The starting design was a nanobody (VHH) modelled against RecR, a bacterial recombination protein.

Target sequence: MSWNYGARSCLICKDIKRDSSLICVVEDPADIYTFEKNSIFNGIYHVLGGLLSPLDGIGPEDINISTLINRLKTGDEIIIATNSSIEGETTSLYIAKLLGEKSINVTRLARGIPMGANLEYIDDATIQRAIEGRTAL

Starting nanobody: EVQLVESGGGVVQPGGSLRLSCAASGSTSNIRAMAWYRQAPGKQRELVALIFKDGAIYSADSVKGRFTISRVNAKDTVYLQMNSLRPEDTALYYCYMKLGSSEDRNEYWGQGTLVTVSS

The predicted pose of the binder on its target:
């Protein structure tokens, strides 16, 4: 699989059998493998090439946010799949705010307790989100 | 193939209300979004309101608070409730649908329904 940052040379993005209106936004090309190995995602990807980090001086112009915005069309959905670190959440909120006044559906991956997981070994942020997203039986 | 049929257009006085409806027929499994656009004489077609598969809504600033888009999930029907109508809302209103399909054609348009707001 040949990857360039952004959408211009992405072989998955050029696959006419995929839903080009559903874009999974990931930090790194390696994250694409995680989704592709299960063969259940039929959209395309946008690779940010990093996350916003005020402490490290990484701003929106240093990563592929403008190319993300420019590739989107009315009615597209993006799924933000950045990690749950401070940088990942900062990046997801920035993108959501930037697109909140546009005709783009901005969603994020559901977060919860993995199947078979031992609660003792799960980080606090994941447990908090799982509690917040609890559903009735 | 999908067909979109609009209804509910007409002539109304300023301050009045109209409800547009759009029914989709054909192969409509996996609707990404449904929307209303409008085109006034001499202007480009513009997005008025859009509702996504998950129920999220977008509305243009010019109609916020006055127009409400809604959808009945089981019927593939989208509505536009237009309140407090103004002369500048006069336009041909088009129904739009976007499918999340791998087919070449994933965007569909209706023929339009005319809304005239006249004093």
């Amino acid at each position: 699989m040949s990857w360039n940052y952004g959408a211009r040379s992405c072989l998955i993005c050029k696959d006419i059998k995929r839903d080009s209106s559903l874009i999974c936004v990931v930090e790194d090309p390696a994250d694409i493998y995680t989704f592709e190995k299960n063969s259940i995602f039929n959209g395309i990807y946008h690779v940010l090439g990093g996350l916003l980090s005020p402490l490290d001086g990484i701003g929106p112009e240093d990563i592929n946010i403008s190319t993300l915005i420019n590739r989107l069309k009315t009615g597209d959905e993006i799924i933000i799949a950045t990690n749950s670190s401070i940088e990942g959440e900062t990046t997801s909120l920035y993108i959501a705010k930037l697109l909140g006044e546009k005709s783009i559906n901005v969603t994020r991956l559901a977060r919860g307790i993995p199947m078979g997981a031992n609660l003792e070994y799960i980080d606090d942020a994941t447990i908090q989100r799982a509690i917040e997203g609890r559903t009735a039986l | 193939e999908v067909q979109l049929v609009e209804s509910g257009g007409g002539v109304v006085q300023p301050g009045g209300s109209l409800r547009l409806s759009c029914a989709a027929s054909g192969s409509t499994s996996n609707i990404r979004a449904m929307a209303w656009y409008r085109q006034a004489p001499g202007k480009q077609r513009e997005l008025v309101a859009l509702i996504f598969k998950d129920g999220a809504i977008y509305s243009a600033d010019s109609v916020k608070g006055r127009f409400t888009i809604s959808r009945v999930n089981a019927k593939d029907t989208v509505y536009l409730q237009m309140n407090s109508l103004r002369p500048e809302d006069t336009a041909l209103y088009y129904c739009y649908m976007k499918l999340g399909s791998s087919e070449d054609r994933n965007e569909y348009w209706g023929q339009g329904t005319l809304v005239t707001v006249s004093s």

All structures were computed, and each reported effect reflects a prediction about the interface rather than a measurement. Residues are numbered sequentially along each chain, not by an antibody scheme.

The nanobody sat on loops and adjoining strands of RecR. In CDR1, Arg32 paired with target Asp19 and Glu77. In CDR2, Phe52, Asp54 and Tyr58 lay along the target stretch from Glu101 to Asn105. In CDR3, Lys98 paired with target Asp76, and Ser102 rested against target Lys17. Each step mutated the best design so far, called the baseline.

## Step 1: R32K

Besides its two salt bridges, binder Arg32 hydrogen-bonded to target Ser21 and leaned on Leu22. Against the target, the R32K form was predicted to perform worse than the baseline. It had no reliable pose. Lysine keeps the charge, so arginine's broad guanidinium group was probably needed to reach several partners at once.

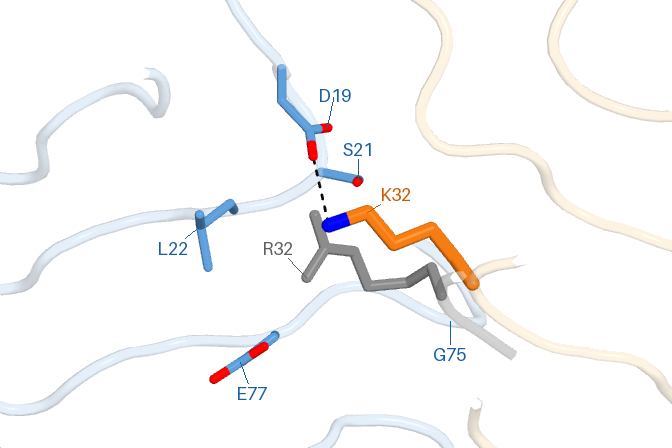
R32K near target Asp19, Ser21, Leu22 and Glu77, with the old side chain gray, the new one orange and target residues blue. Throughout, dashed lines are the polar contacts of just the one model drawn; the text counts only contacts that most of the models share.

## Step 2: F52S and Y58E

Binder Phe52 lay against target Gly75, Ile104 and Asn105, and binder Tyr58 against target Glu101, Lys102 and Ser103. Carrying both mutations, the nanobody was expected to be a far weaker binder than the baseline. It could not be placed with confidence. Losing both aromatic surfaces, or putting an acid near target Glu101, may have been responsible.

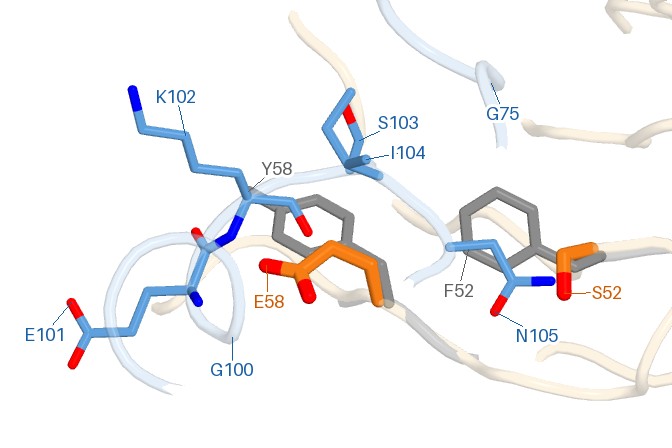
F52S and Y58E, overlaid on the earlier pose, with target Gly75 and Glu101 through Asn105.

## Step 3: L50N and K98R

Binder Leu50 grazed target Thr74, Gly75 and Ser103. Binder Lys98 paired with target Asp76, hydrogen-bonded to the Thr74 backbone and rested on Gly75. Together, the mutations made the nanobody bind worse in the prediction. No dependable pose emerged. Arginine may have fitted the lysine site poorly, or asparagine may have removed useful hydrophobic support.

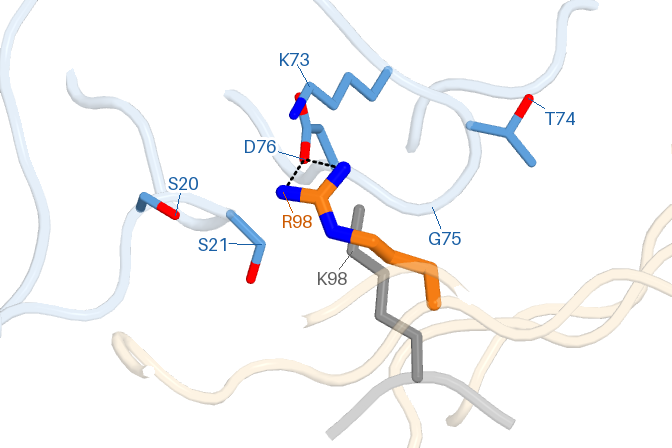
K98R beside target Thr74, Gly75 and Asp76.

## Step 4: S101R

Binder Ser101 had only marginal contact with target Asp19. The S101R variant's predicted affinity increased, and it became the baseline. Arg101 also only grazed that aspartate, so direct contacts did not explain the gain.

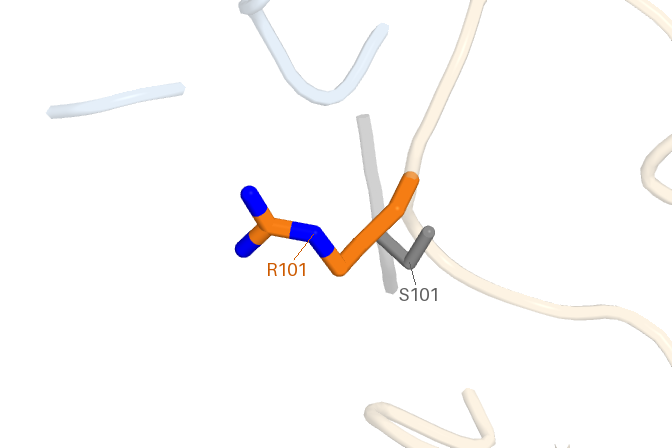
S101R, with no target residue close enough to draw.

## Step 5: R32K, A33V, Y58F and G100L

Binder Arg32 engaged target Asp19, Ser21 and Glu77, while binder Tyr58 lay on target Glu101 and Ser103. Binder Ala33 skimmed target Gly75, and binder Gly100 skimmed target Asp19 and Ser21. This form was predicted to perform far worse than the baseline. Its placement was uncertain. R32K, already unfavorable alone, probably contributed.

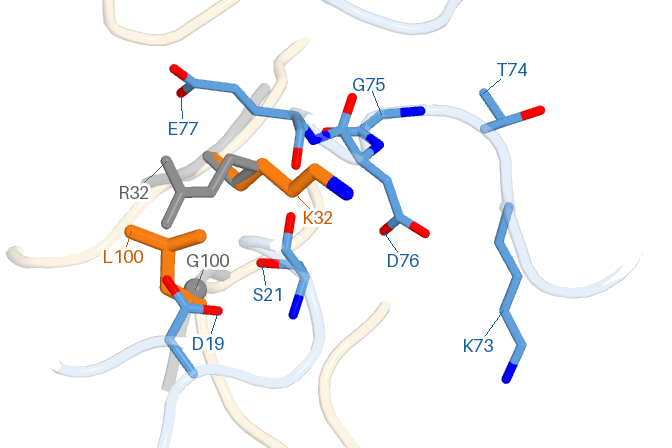
R32K and G100L, overlaid on the earlier pose, near target Asp19, Ser21 and Glu77.

## Step 6: D104G

Binder Asp104 had no persistent target contact. Carrying D104G, the nanobody was expected to bind about as well as the baseline, which was kept. Gly104 likewise found no steady partner, and binder Glu103 settled against target Lys17 without evident benefit.

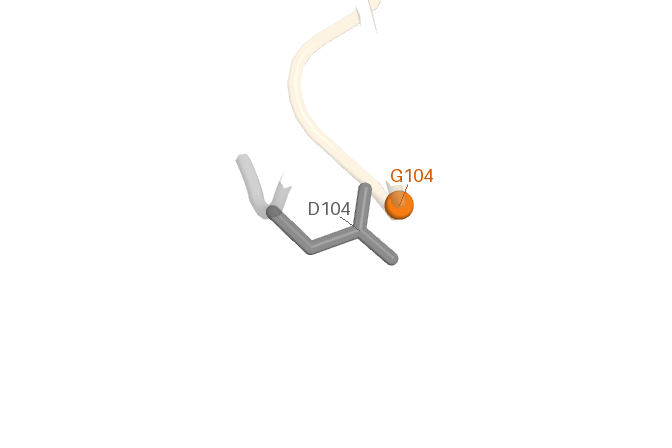
D104G, with no target residue near enough to show.

## Step 7: F52Y, L99F, G100Y and R101Y

Binder Phe52 covered target Gly75, Ile104 and Asn105, while binder Leu99, Gly100 and Arg101 lightly brushed the target's Asp19 and Ser21 patch. The mutations made the modelled binding far worse. No reliable pose was found. Three adjacent aromatic residues may have crowded CDR3, or the added hydroxyl at binder position 52 may have disturbed packing.

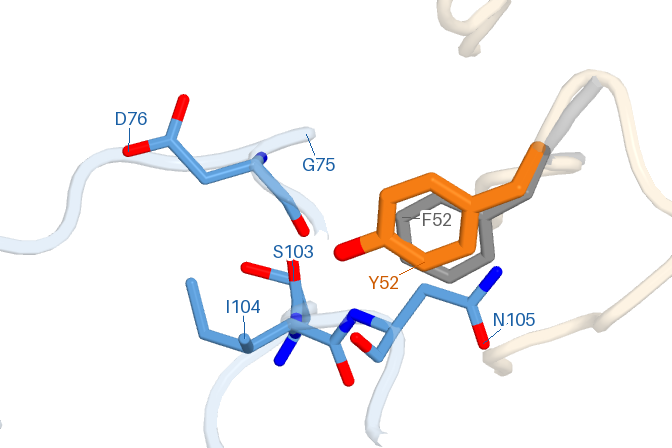
F52Y, overlaid on the earlier pose, with target Gly75, Ile104 and Asn105.

## Step 8: L50M and S102E

Binder Leu50 lightly contacted target Thr74, Gly75 and Ser103, and binder Ser102 grazed target Ile16 and Arg18. The variant's computed affinity decreased sharply. It lacked a trustworthy pose. Such slight contacts did not explain the loss, and neither mutation could be blamed individually.

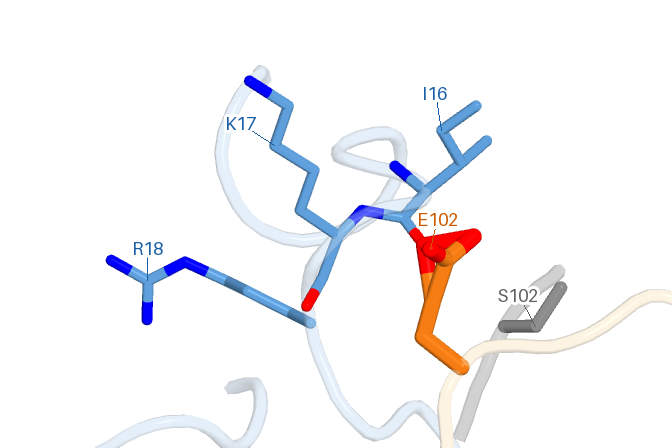
S102E beside target Ile16, Lys17 and Arg18.

## Step 9: L50S, D54K, Y58W and G100N

Binder Asp54 hydrogen-bonded to target Asn105 and sat near the like-charged Glu77. Binder Tyr58 rested on target Glu101 and Ser103, whereas binder Leu50 and Gly100 made only glancing contacts. Against the target, this form was predicted to perform far worse than the baseline. Its pose was unresolved. Any relief of charge repulsion was perhaps outweighed by reshaping the CDR2 surface.

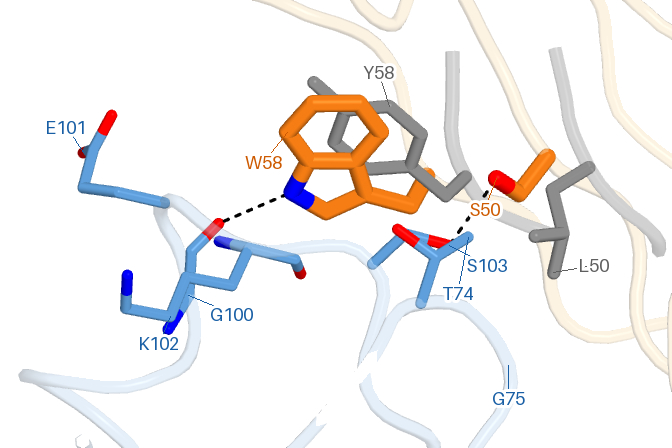
Y58W and L50S with target Thr74, Gly75 and Glu101 through Ser103.

## Step 10: D54N

Here binder Asp54, bonded to target Asn105 and close to Glu77, was mutated alone. D54N left predicted binding about the same and was not carried forward. Asn54 kept the hydrogen bond, binder Arg32 regained contact with target Leu22, and framework Lys64 paired with target Glu101. The negative charge at position 54 therefore seemed dispensable.

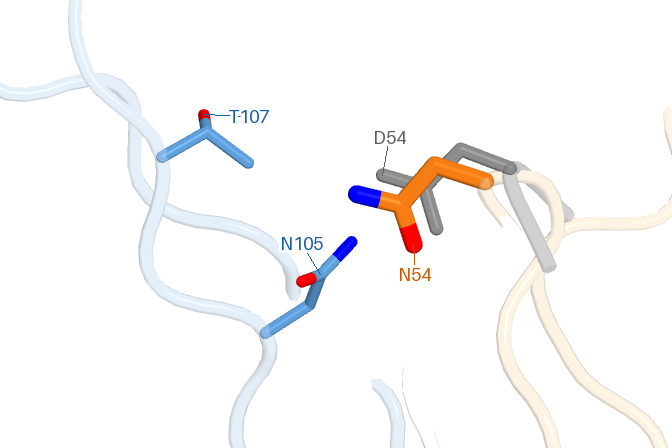
D54N beside target Asn105 and Thr107.

## Step 11: E103G and R105P

Binder Glu103 brushed target Ile16, and binder Arg105 had no stable partner on the target. The variant's predicted affinity was roughly maintained, and the baseline stood. Gly103 kept the faint contact and Pro105 made no steady one, suggesting that neither original side chain contributed much.

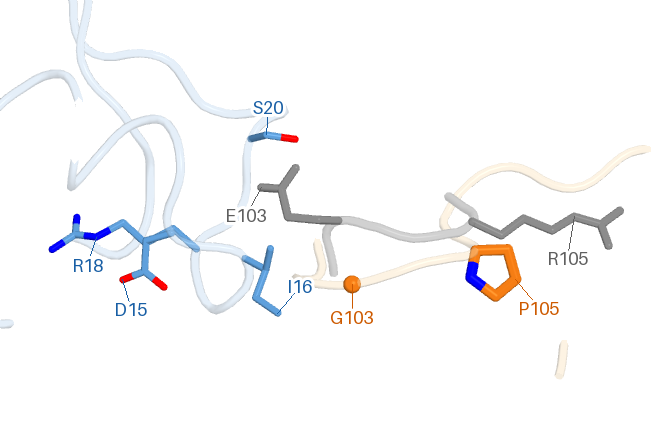
E103G and R105P near target Ile16, Arg18 and Ser20.

## Step 12: A56K and E103G

Binder Ala56 just reached target Asn105, and binder Glu103 grazed target Ile16. Carrying both mutations, the nanobody was predicted to be a stronger binder and became the baseline. Lys56 hydrogen-bonded to target Asn105 and the Val106 backbone. Binder Gly103 formed a backbone-to-backbone hydrogen bond with target Ile16, and binder Ser102 bonded to the backbone of target Lys17. Since E103G had brought no gain alongside R105P, lysine's longer reach was the likelier cause, although A56K was not tested alone.

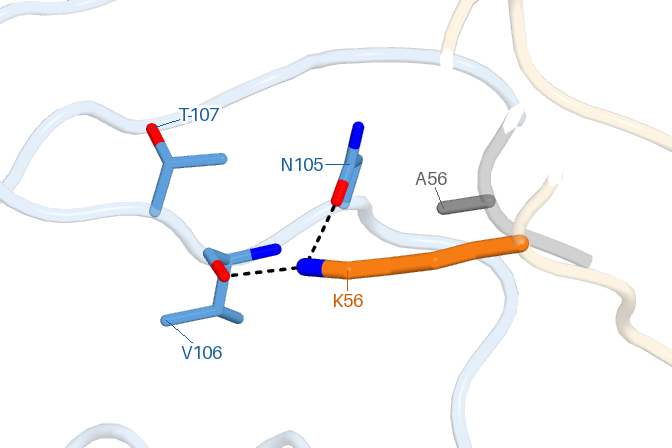
A56K beside target Asn105, Val106 and Thr107.

## Step 13: R32K, D54E, Y58E and S102P

Binder Arg32 bridged target Asp19 and Glu77, binder Asp54 and Tyr58 lined the target stretch from Glu101 to Asn105, and binder Ser102 engaged target Lys17 and Arg18. The mutations made the nanobody bind far worse in the model. No credible pose remained. Disturbing contacts in all three CDRs probably compounded the cost of R32K.

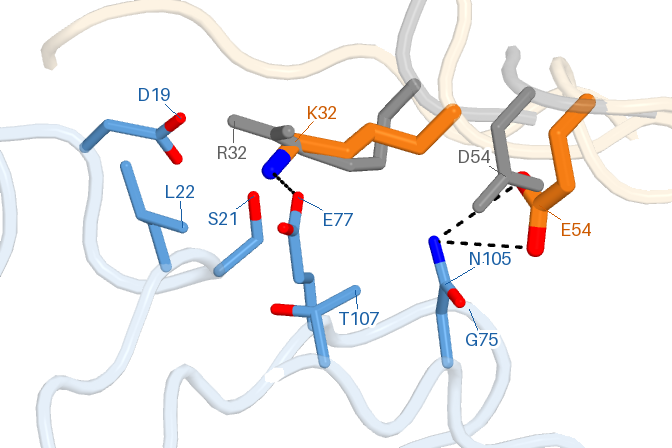
R32K and D54E near target Asp19, Glu77 and Asn105.

## Step 14: A33G, L99R, G100W and S102A

Binder Ala33, Leu99 and Gly100 touched the target only lightly, while binder Ser102 rested on target Lys17 and Arg18 and bonded to the Lys17 backbone. The variant's modelled affinity decreased. Trp100 lay against target Lys17, Arg18 and Asp19, but binder Ala102 lost the hydrogen bond, and Gly33 and Arg99 had no steady contacts. Binder Lys98 also lost its packing against target Gly75, and binder Gly103 its bond to target Ile16. The added bulk apparently did not compensate.

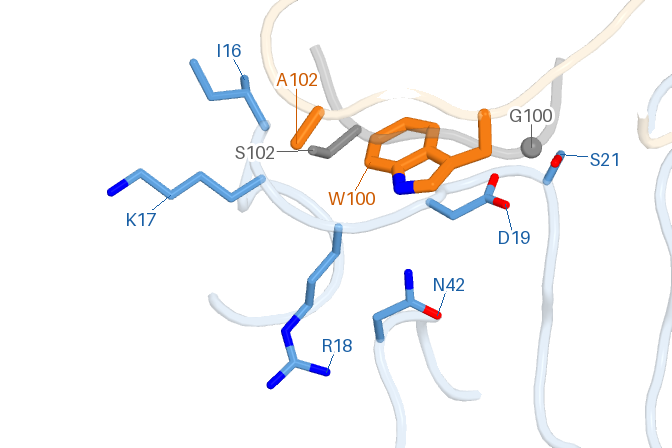
G100W and S102A with target Lys17, Arg18 and Asp19.

## Step 15: R101G, S102E, D104G and R105P

Binder Arg101 grazed target Asp19, binder Ser102 held target Lys17 and Arg18, and binder Asp104 brushed target Ile16. Binder Arg105 had no lasting contact. This form was predicted to perform better than the baseline and replaced it.

Binder Gly101 hydrogen-bonded through its backbone to target Asp19. Binder Gly103 shifted its backbone bond from target Ile16 to Lys17, and binder Gly104 formed one with target Ser20. Pro105 nestled against target Ser20 and Ser21, while binder Glu102 only skimmed target Lys17 and Asn42. The glycines plausibly let CDR3 bring its main chain against the target loop. S102E, D104G and R105P had each appeared earlier without a gain, pointing to R101G or to the combination in this background.

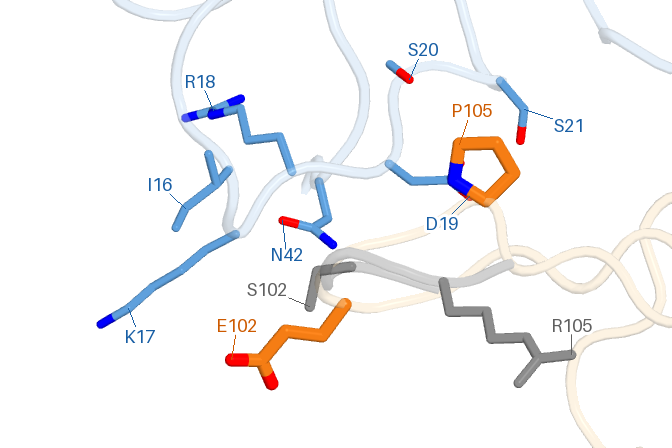
S102E and R105P with target Lys17, Ser20, Ser21 and Asn42.

## The resulting design

The design from step 15 was the best overall, differing from the start by A56K, S101G, S102E, E103G, D104G and R105P. It was predicted to bind far better than the start, with moderate confidence in its interface.

Final nanobody: EVQLVESGGGVVQPGGSLRLSCAASGSTSNIRAMAWYRQAPGKQRELVALIFKDGKIYSADSVKGRFTISRVNAKDTVYLQMNSLRPEDTALYYCYMKLGGEGGPNEYWGQGTLVTVSS

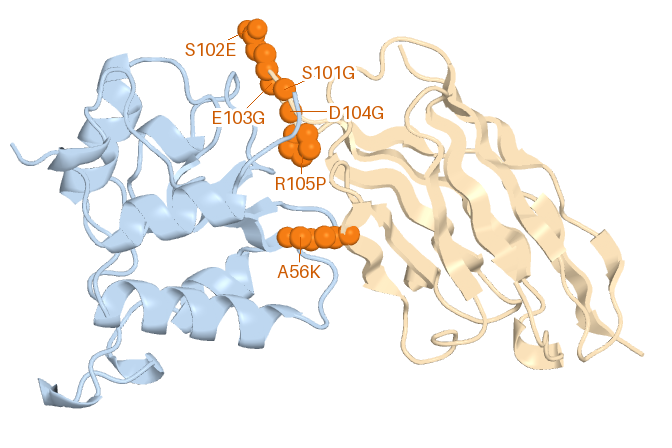
The final complex, with RecR pale blue, the nanobody pale orange and side chains that differ from the start as orange spheres.

## What the target favored

The predictions favored arginine at binder position 32, spanning target Asp19 and Glu77, and lysine at 98, facing target Asp76. In CDR2 they favored aromatic Phe52 and Tyr58 for packing, with Asp or Asn at 54 and a long hydrogen-bond donor, Lys56, meeting target Asn105. Framework Lys64 added a salt bridge to target Glu101. In CDR3 they favored glycines at 101, 103 and 104 followed by Pro105, fitting the target loop from Lys17 to Ser21 mainly through backbone hydrogen bonds.

The clearest mutation to avoid was R32K, despite its conserved charge. Every variant that replaced binder Leu50, Phe52, Tyr58 or Lys98, or enlarged Gly100, also fared worse, although those mutations came only in combinations and their individual costs remained unknown.